# Designing a minibinder for the AsnC/Lrp ligand-binding domain

This site asks a binder to do two things at once: cover a greasy patch that water would rather leave exposed, and satisfy the charged and polar groups around its edge. A side chain that suits one region can be out of place a few residues away.

The target is a transcription regulator AsnC/Lrp ligand-binding domain-containing protein from Bacteria. Structures and outcomes here are all computed; no binding was measured.

Target sequence: MLPAMDALLKLLRENAALSTVDLAGMLELSEDEIREKIRQAQADGDILGYQAILSDEANGVNAMQAVIEVKLTPERGGGFDRLAERISKYNEVKSCYLMSGGYDVLVIIDGNSLHEVASFVAEKLATIQGVTSTATHFLLKRYKENGVMIGGAEEVERLAVSP

Starting binder sequence, 87 residues: SREYFEKLMRIYAQLNPFQQAQFLRMLESLLEYLEEHPPTEESAYLPKWTISFQVGDDVVTFPMPPTPEQWREIKEALRAAIAEMKR

Backbone model:
Amino acid sequence: MLPAMDALLKLLRENAALSTVDLAGMLELSEDEIREKIRQAQADGDILGYQAILSDEANGVNAMQAVIEVKLTPERGGGFDRLAERISKYNEVKSCYLMSGGYDVLVIIDGNSLHEVASFVAEKLATIQGVTSTATHFLLKRYKENGVMIGGAEEVERLAVSP
Amino acid sequence: SREYFEKLMRIYAQLNPFQQAQFLRMLESLLEYLEEHPPTEESAYLPKWTISFQVGDDVVTFPMPPTPEQWREIKEALRAAIAEMKR
Repeated sequence: MLPAMDALLKLLRENAALSTVDLAGMLELSEDEIREKIRQAQADGDILGYQAILSDEANGVNAMQAVIEVKLTPERGGGFDRLAERISKYNEVKSCYLMSGGYDVLVIIDGNSLHEVASFVAEKLATIQGVTSTATHFLLKRYKENGVMIGGAEEVERLAVSP
Repeated sequence: SREYFEKLMRIYAQLNPFQQAQFLRMLESLLEYLEEHPPTEESAYLPKWTISFQVGDDVVTFPMPPTPEQWREIKEALRAAIAEMKR
């Protein structure tokens, strides 16, 4: 049994395209109460944003993502936060995470070509003082992203063709 | 270049047709990048990094910036792979 706000946020985390009618029915609230809770969650900073998860076809053949493993030299008195914040300010950076493991920061960038991504790494990321190594891996296949099944298996099933 | 070529082709073979088109465009873009950035004496002093492609056990890793010999080898493999993928 969750408070209504916590239950709302849990539903939206799984599917933010649920309508106010659907949410109202699921939570046994009015649509006006749902709208107000969503407004409040945004105002309070509990909902930070929305994004659609697109098929590979919708993104196009030129769109690409790179996953970059970054090793940093810790700064005196502060660890990695200042460097990670500097990295995250580049518009090319779509995600920047502090990692536990064999590297310090995971960076995900989007580009319209490998050339753009390579230029970003060579000119902007690898040249930052305190960045000791980077390894760039290009994403070749997405199977599932944020709980959403991607492309291949669903596309084959939609075509309804068996061997 | 022979090993690079073989690994690129094995990766390509594991992708669906749409992903194959994306991979081909990535390789064309990498070739373009390399042609625009030939190694110089100063390249030896630039930060080192890598570009990798992997599917399953098939991995290819390119050193960046490459040495002059690596640069020629990588370009040759990319040209051969791109040509084969377009046929």

On the target, M64, L114, F138 and L140 form the greasy patch. D56 and E57 bring negative charge to one side and K141 brings positive charge, while H115 and E123 lie toward another edge. The binder covers this surface with its helix 2 (roughly F18 to E36) and its strand 1 (W49 to V55). The starting design was the first baseline, and each candidate was compared with the best design so far.

## Helix 2 over the greasy patch

The first candidate carried F18->H/M26->K, and its predicted binding was sharply reduced. Both residues sit on the binder's helix 2. In the baseline, F18 lay against target D56, E57, G60 and V61, while M26 covered M64, F138 and L140. Neither new side chain could be placed reliably. A likely problem is that K26 brought a charge to a greasy area, though the share of H18 is unknown. The baseline stayed.

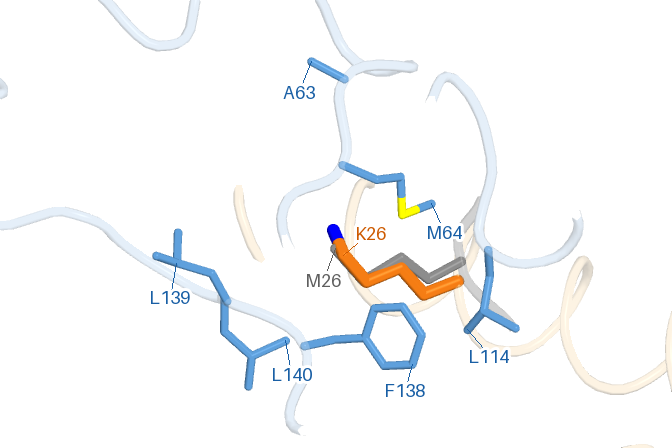
Close-up of M26->K near target M64, L114, F138 and L140, with the old side chain in gray, the new one in orange and the target's residues in blue. Each close-up shows one of several predicted models, with close polar atoms joined by dashes; some don't hold up in repeat predictions, and the text doesn't count them.

The next candidate, L15->M/F18->L, scored below the baseline. M15, in the loop before helix 2, made firmer contact with target L140 than L15 had. L18, however, kept only marginal contact with D56 and V61 and lost E57 and G60. The smaller, non-aromatic side chain probably covered less of the target, and the gain at M15 did not make up the difference. The baseline was kept.

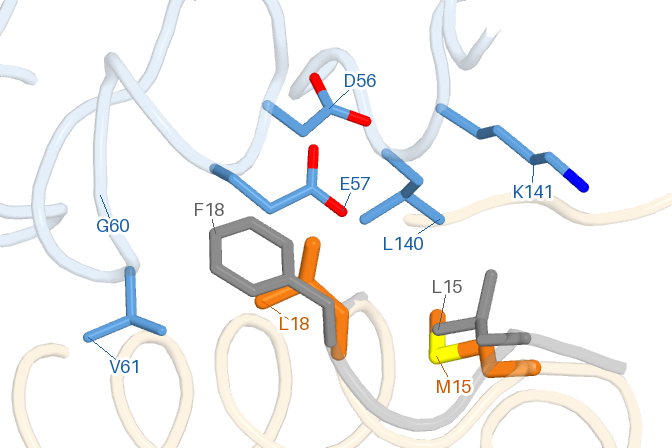
Close-up of F18->L and L15->M near target D56, E57, G60, V61 and L140.

With I11->T/Y33->F, predicted binding was essentially unchanged, so the baseline was not replaced. Residue 11, on helix 1, only grazed target L140 before and after. On helix 2, F33 kept the contacts of Y33 with H115 and A118, and binder V55 gained contact with L140. The aromatic ring seems to matter more here than the tyrosine's hydroxyl.

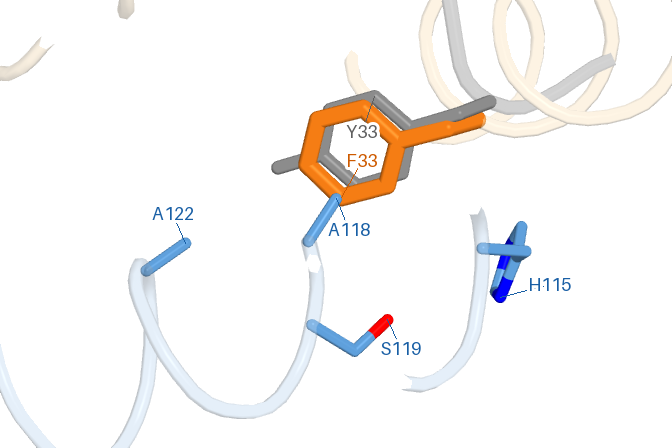
Close-up of Y33->F near target H115, A118, S119 and A122.

The candidate with Q22->R/M26->A ranked better and became the new baseline. On helix 2, Q22 had touched target V61 and hydrogen-bonded to the backbone of A63. R22 formed a salt bridge with D56, touched V61 and M64, and hydrogen-bonded to the backbone of L140. The smaller A26 still met M64 and F138 and added L114, though it gave up L140. Binder I51 exchanged F138 for T136. The pairing of opposite charges between R22 and D56 is a plausible source of the gain, but the two mutations were not tested apart.

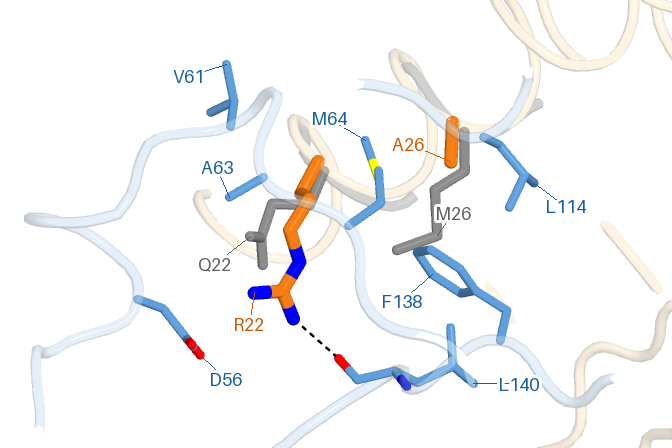
Close-up of Q22->R and M26->A near target D56, V61, M64, L114, F138 and L140.

## Where helix 2 meets strand 1

Next came L30->I/F53->Y, which was strongly disfavored by the calculation. L30, on helix 2, had rested against target L114; F53, on strand 1, had covered L114 and F138. No dependable position was found for either replacement. The added hydroxyl of Y53 may have fitted poorly against greasy neighbors, but the contacts cannot show which mutation did the harm. The baseline held.

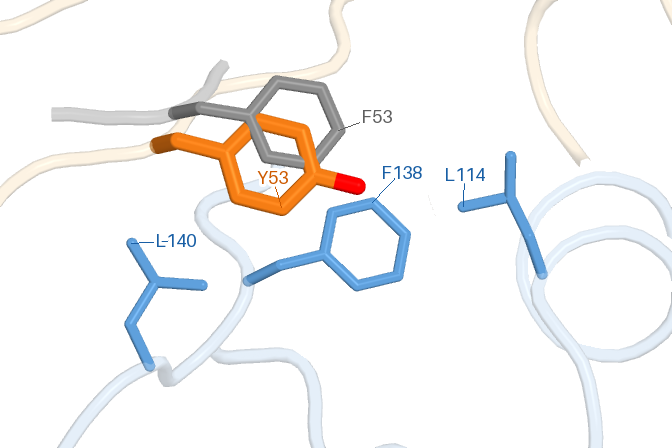
Close-up of F53->Y near target L114, F138 and L140.

L30->K/E36->H followed, and it ranked far worse than the baseline, which stayed in place. L30 again gave up its place beside target L114, and E36, near the end of helix 2, had hydrogen-bonded to H115. Neither new side chain had a reliable modelled position. A charged lysine is an unlikely partner for L114, although the contribution of H36 remains unresolved.

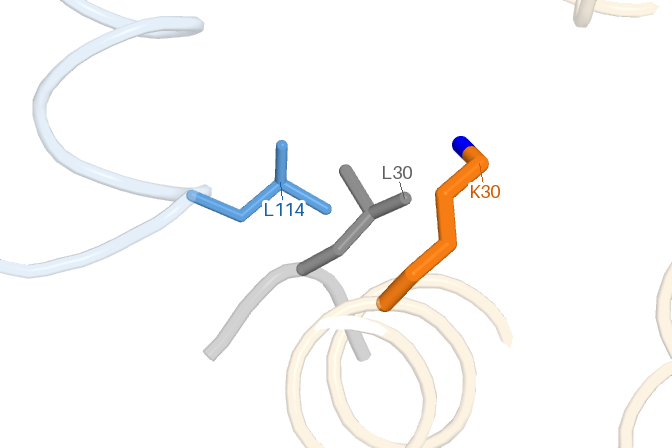
Close-up of L30->K near target L114.

## The charged edge

Q19->D/F23->W sharply reduced predicted binding, and the baseline was retained. Both positions are on helix 2. D19 formed a salt bridge with target K141 but also sat close to D56, which has the same charge. W23 kept the contact of F23 with L140. Meanwhile, binder R22 lost its salt bridge with D56 and gained a hydrogen bond to the backbone of A63, and I51 lost T136. The broken R22–D56 pair may account for part of the drop; which mutation disturbed it is not clear.

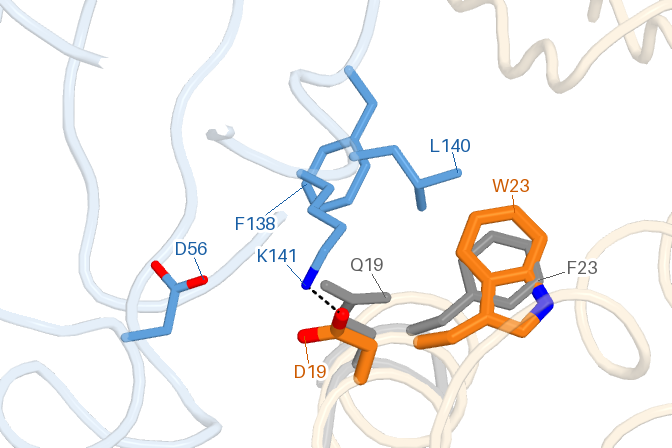
Close-up of Q19->D and F23->W near target D56, F138, L140 and K141.

The candidate N16->R/R22->M was inferior by the score, so the baseline did not change. R16, in the loop before helix 2, made only fleeting contact with target K141, E154 and E155, where N16 had made none that lasted. M22 kept V61 but lost the salt bridge with D56, the contact with M64 and the hydrogen bond to the backbone of L140. Q19 picked up a hydrogen bond to D56. An uncharged methionine cannot replace arginine's charge pairing, which probably contributed to the loss.

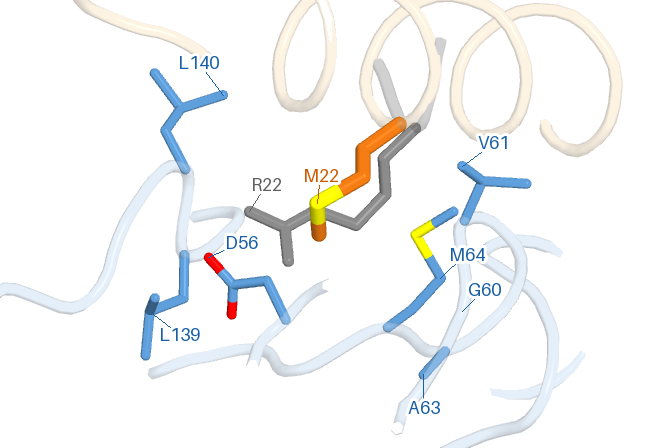
Close-up of R22->M near target D56, V61, M64 and L140.

Q19->E/H37->R scored above the baseline and was carried forward. On helix 2, E19 kept the contact of Q19 with target K141 and added a salt bridge to it, despite lying near the like-charged D56. In the loop after the helix, H37 had only brushed H115 and E123; R37 hydrogen-bonded to H115 and formed a salt bridge with E123. Binder F23 also gained contact with F138. Two new pairings of opposite charge fit the improvement, but their separate shares are unknown.

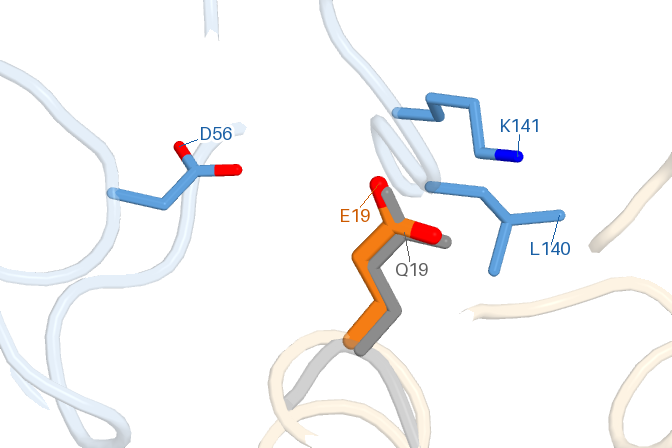
Close-up of Q19->E near target D56, L140 and K141.

E19->D/L30->I, now built on that design, ranked far worse, and the baseline remained. E19 had its salt bridge with target K141, and L30 its contact with L114; neither replacement could be positioned with confidence. Aspartate is shorter than glutamate, and isoleucine is shaped differently from leucine, but the contacts do not explain so large a drop from such modest changes.

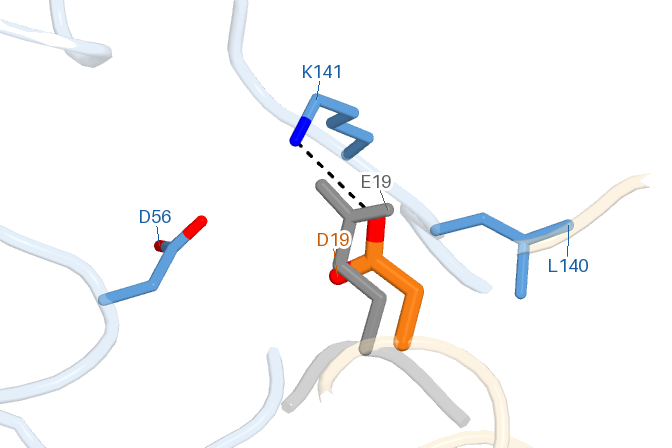
Close-up of E19->D near target D56, L140 and K141.

## The far end of helix 2

For E32->D/Y33->P, the calculation gave a much poorer result than for the baseline, which was kept. Both residues are on helix 2. E32 had only skimmed target H115, and D32 lost even that. P33 kept H115 but lost A118. Nearby, E36 and R37 lost their hydrogen bonds to H115, and R37 lost its salt bridge with E123. Proline tends to disrupt helices, which could explain the wider losses, though D32 was not tested alone.

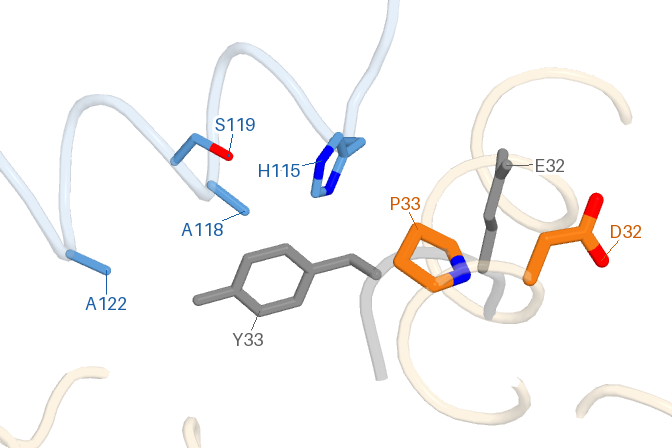
Close-up of Y33->P and E32->D near target H115, A118, S119 and A122.

S29->E/R37->H was strongly disfavored, leaving the baseline as it was. On helix 2, the S29 side chain had hydrogen-bonded to the backbone of target L114 and H115. E29 lost both bonds and touched S113 instead. H37 returned to slight contact with H115 and E123. Binder F23 and A26 lost F138, and R25 lost V61, while I51 gained F138 and both F53 and V55 gained L140. The larger, charged E29 may have disturbed the helix's fit, but the loss of R37 is also a candidate cause.

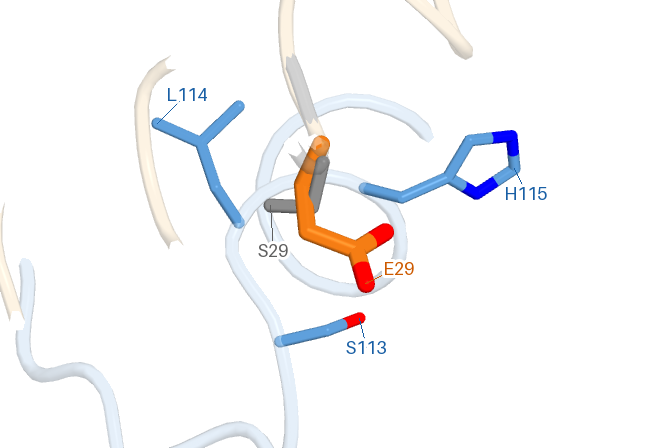
Close-up of S29->E near target S113, L114 and H115.

S29->Q/R37->H also ranked far below the baseline, which stayed. Q29 kept a hydrogen bond to the backbone of target L114, lost the one to H115 and touched S113. H37 again gave up the salt bridge with E123. F23 and A26 lost F138, while I51 exchanged T136 for F138. Glutamine is uncharged but still larger than serine, so size may be part of the problem at this position; the shared R37->H prevents a firm conclusion.

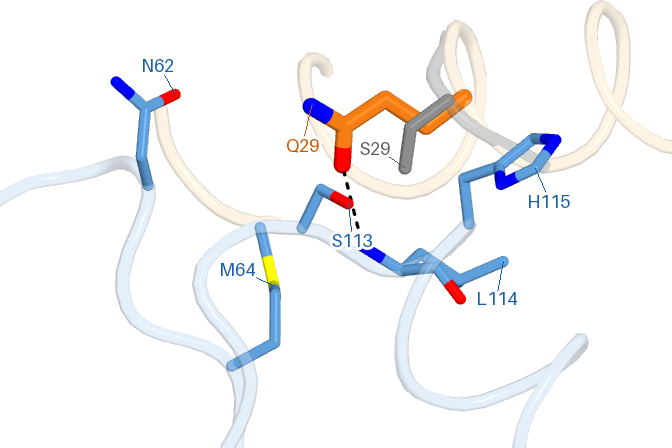
Close-up of S29->Q near target N62, M64, S113, L114 and H115.

The pair R22->N/E36->Q sharply lowered predicted binding, and the baseline was unchanged. Q36 kept the hydrogen bond of E36 to target H115. N22 merely skimmed M64 and L140, without the salt bridge to D56, and binder F18 lost E57, G60 and V61. New contacts appeared elsewhere: E19 with Y143, T50 with the backbone of T134, and I51 with F138. Losing the positive charge opposite D56 is a reasonable partial explanation.

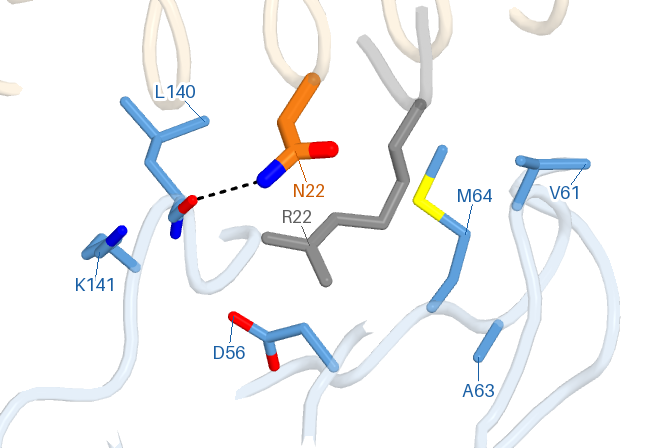
Close-up of R22->N near target D56, V61, M64, L140 and K141.

## The outer face of strand 1

I51->L/V55->L was favored by the calculation and became the baseline. Both residues are on strand 1. L51 kept the contacts of I51 with target L114 and T136, while L55 settled against L140, which V55 had only grazed. The larger greasy side chain at 55 plausibly covered more of the patch, but the effect of L51 was not isolated.

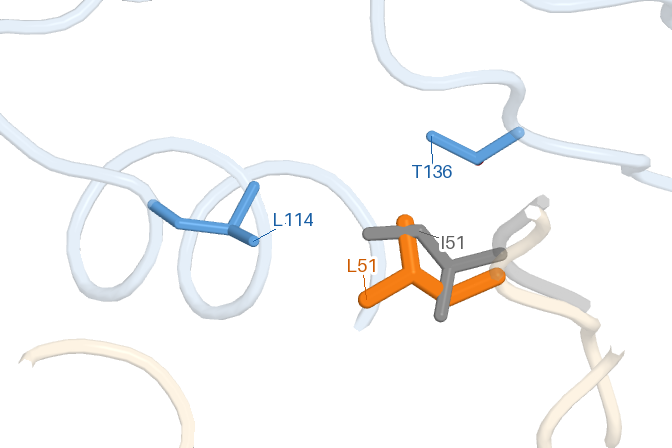
Close-up of I51->L near target L114 and T136.

This was the best design overall, and it was predicted to be far better than the starting one. It carried Q19->E, Q22->R, M26->A, H37->R, I51->L and V55->L.

Final binder sequence: SREYFEKLMRIYAQLNPFEQARFLRALESLLEYLEERPPTEESAYLPKWTLSFQLGDDVVTFPMPPTPEQWREIKEALRAAIAEMKR

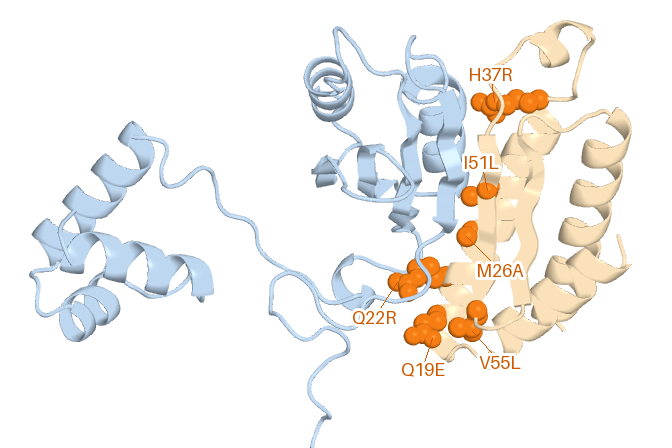
The whole final complex, with the target in pale blue, the binder in pale orange and the side chains that differ from the start as orange spheres.

## What this target wants from a binder

The predictions favored a greasy center with matched charges around it. Over target M64, L114, F138 and L140, the best design used F23, A26, L30, L51, F53 and L55. Lysine appeared only in strongly disfavored candidates at 26 and 30. Isoleucine at 30 did no better in two pairings, so leucine is the safer choice there, although position 30 was never changed alone. F18 is best left aromatic and greasy: histidine and leucine both came with losses, each beside a second mutation.

At the edge, the predictions favored arginine at 22 opposite target D56, glutamate at 19 opposite K141 and arginine at 37 opposite E123. Methionine and asparagine at 22 accompanied losses, as did aspartate at 19, even where it still reached K141. Matching the charge was therefore not enough by itself.

Position 29 appears to suit a small side chain that can hydrogen-bond to the target's backbone, with the caveat that both larger replacements were tested alongside the loss of R37. Position 33 tolerated tyrosine or phenylalanine against H115 and A118, while proline there is best avoided. E36 is worth keeping for its bond to H115, though its own importance remains unsettled.

Strand 1 also deserves protection. W49 covers target A118, V121, A122, T134 and T136, and the backbones of T50 and S52 pair with the target strand at T134, T136 and F138. None of these three was varied, so their value is inferred from the modelled contacts alone.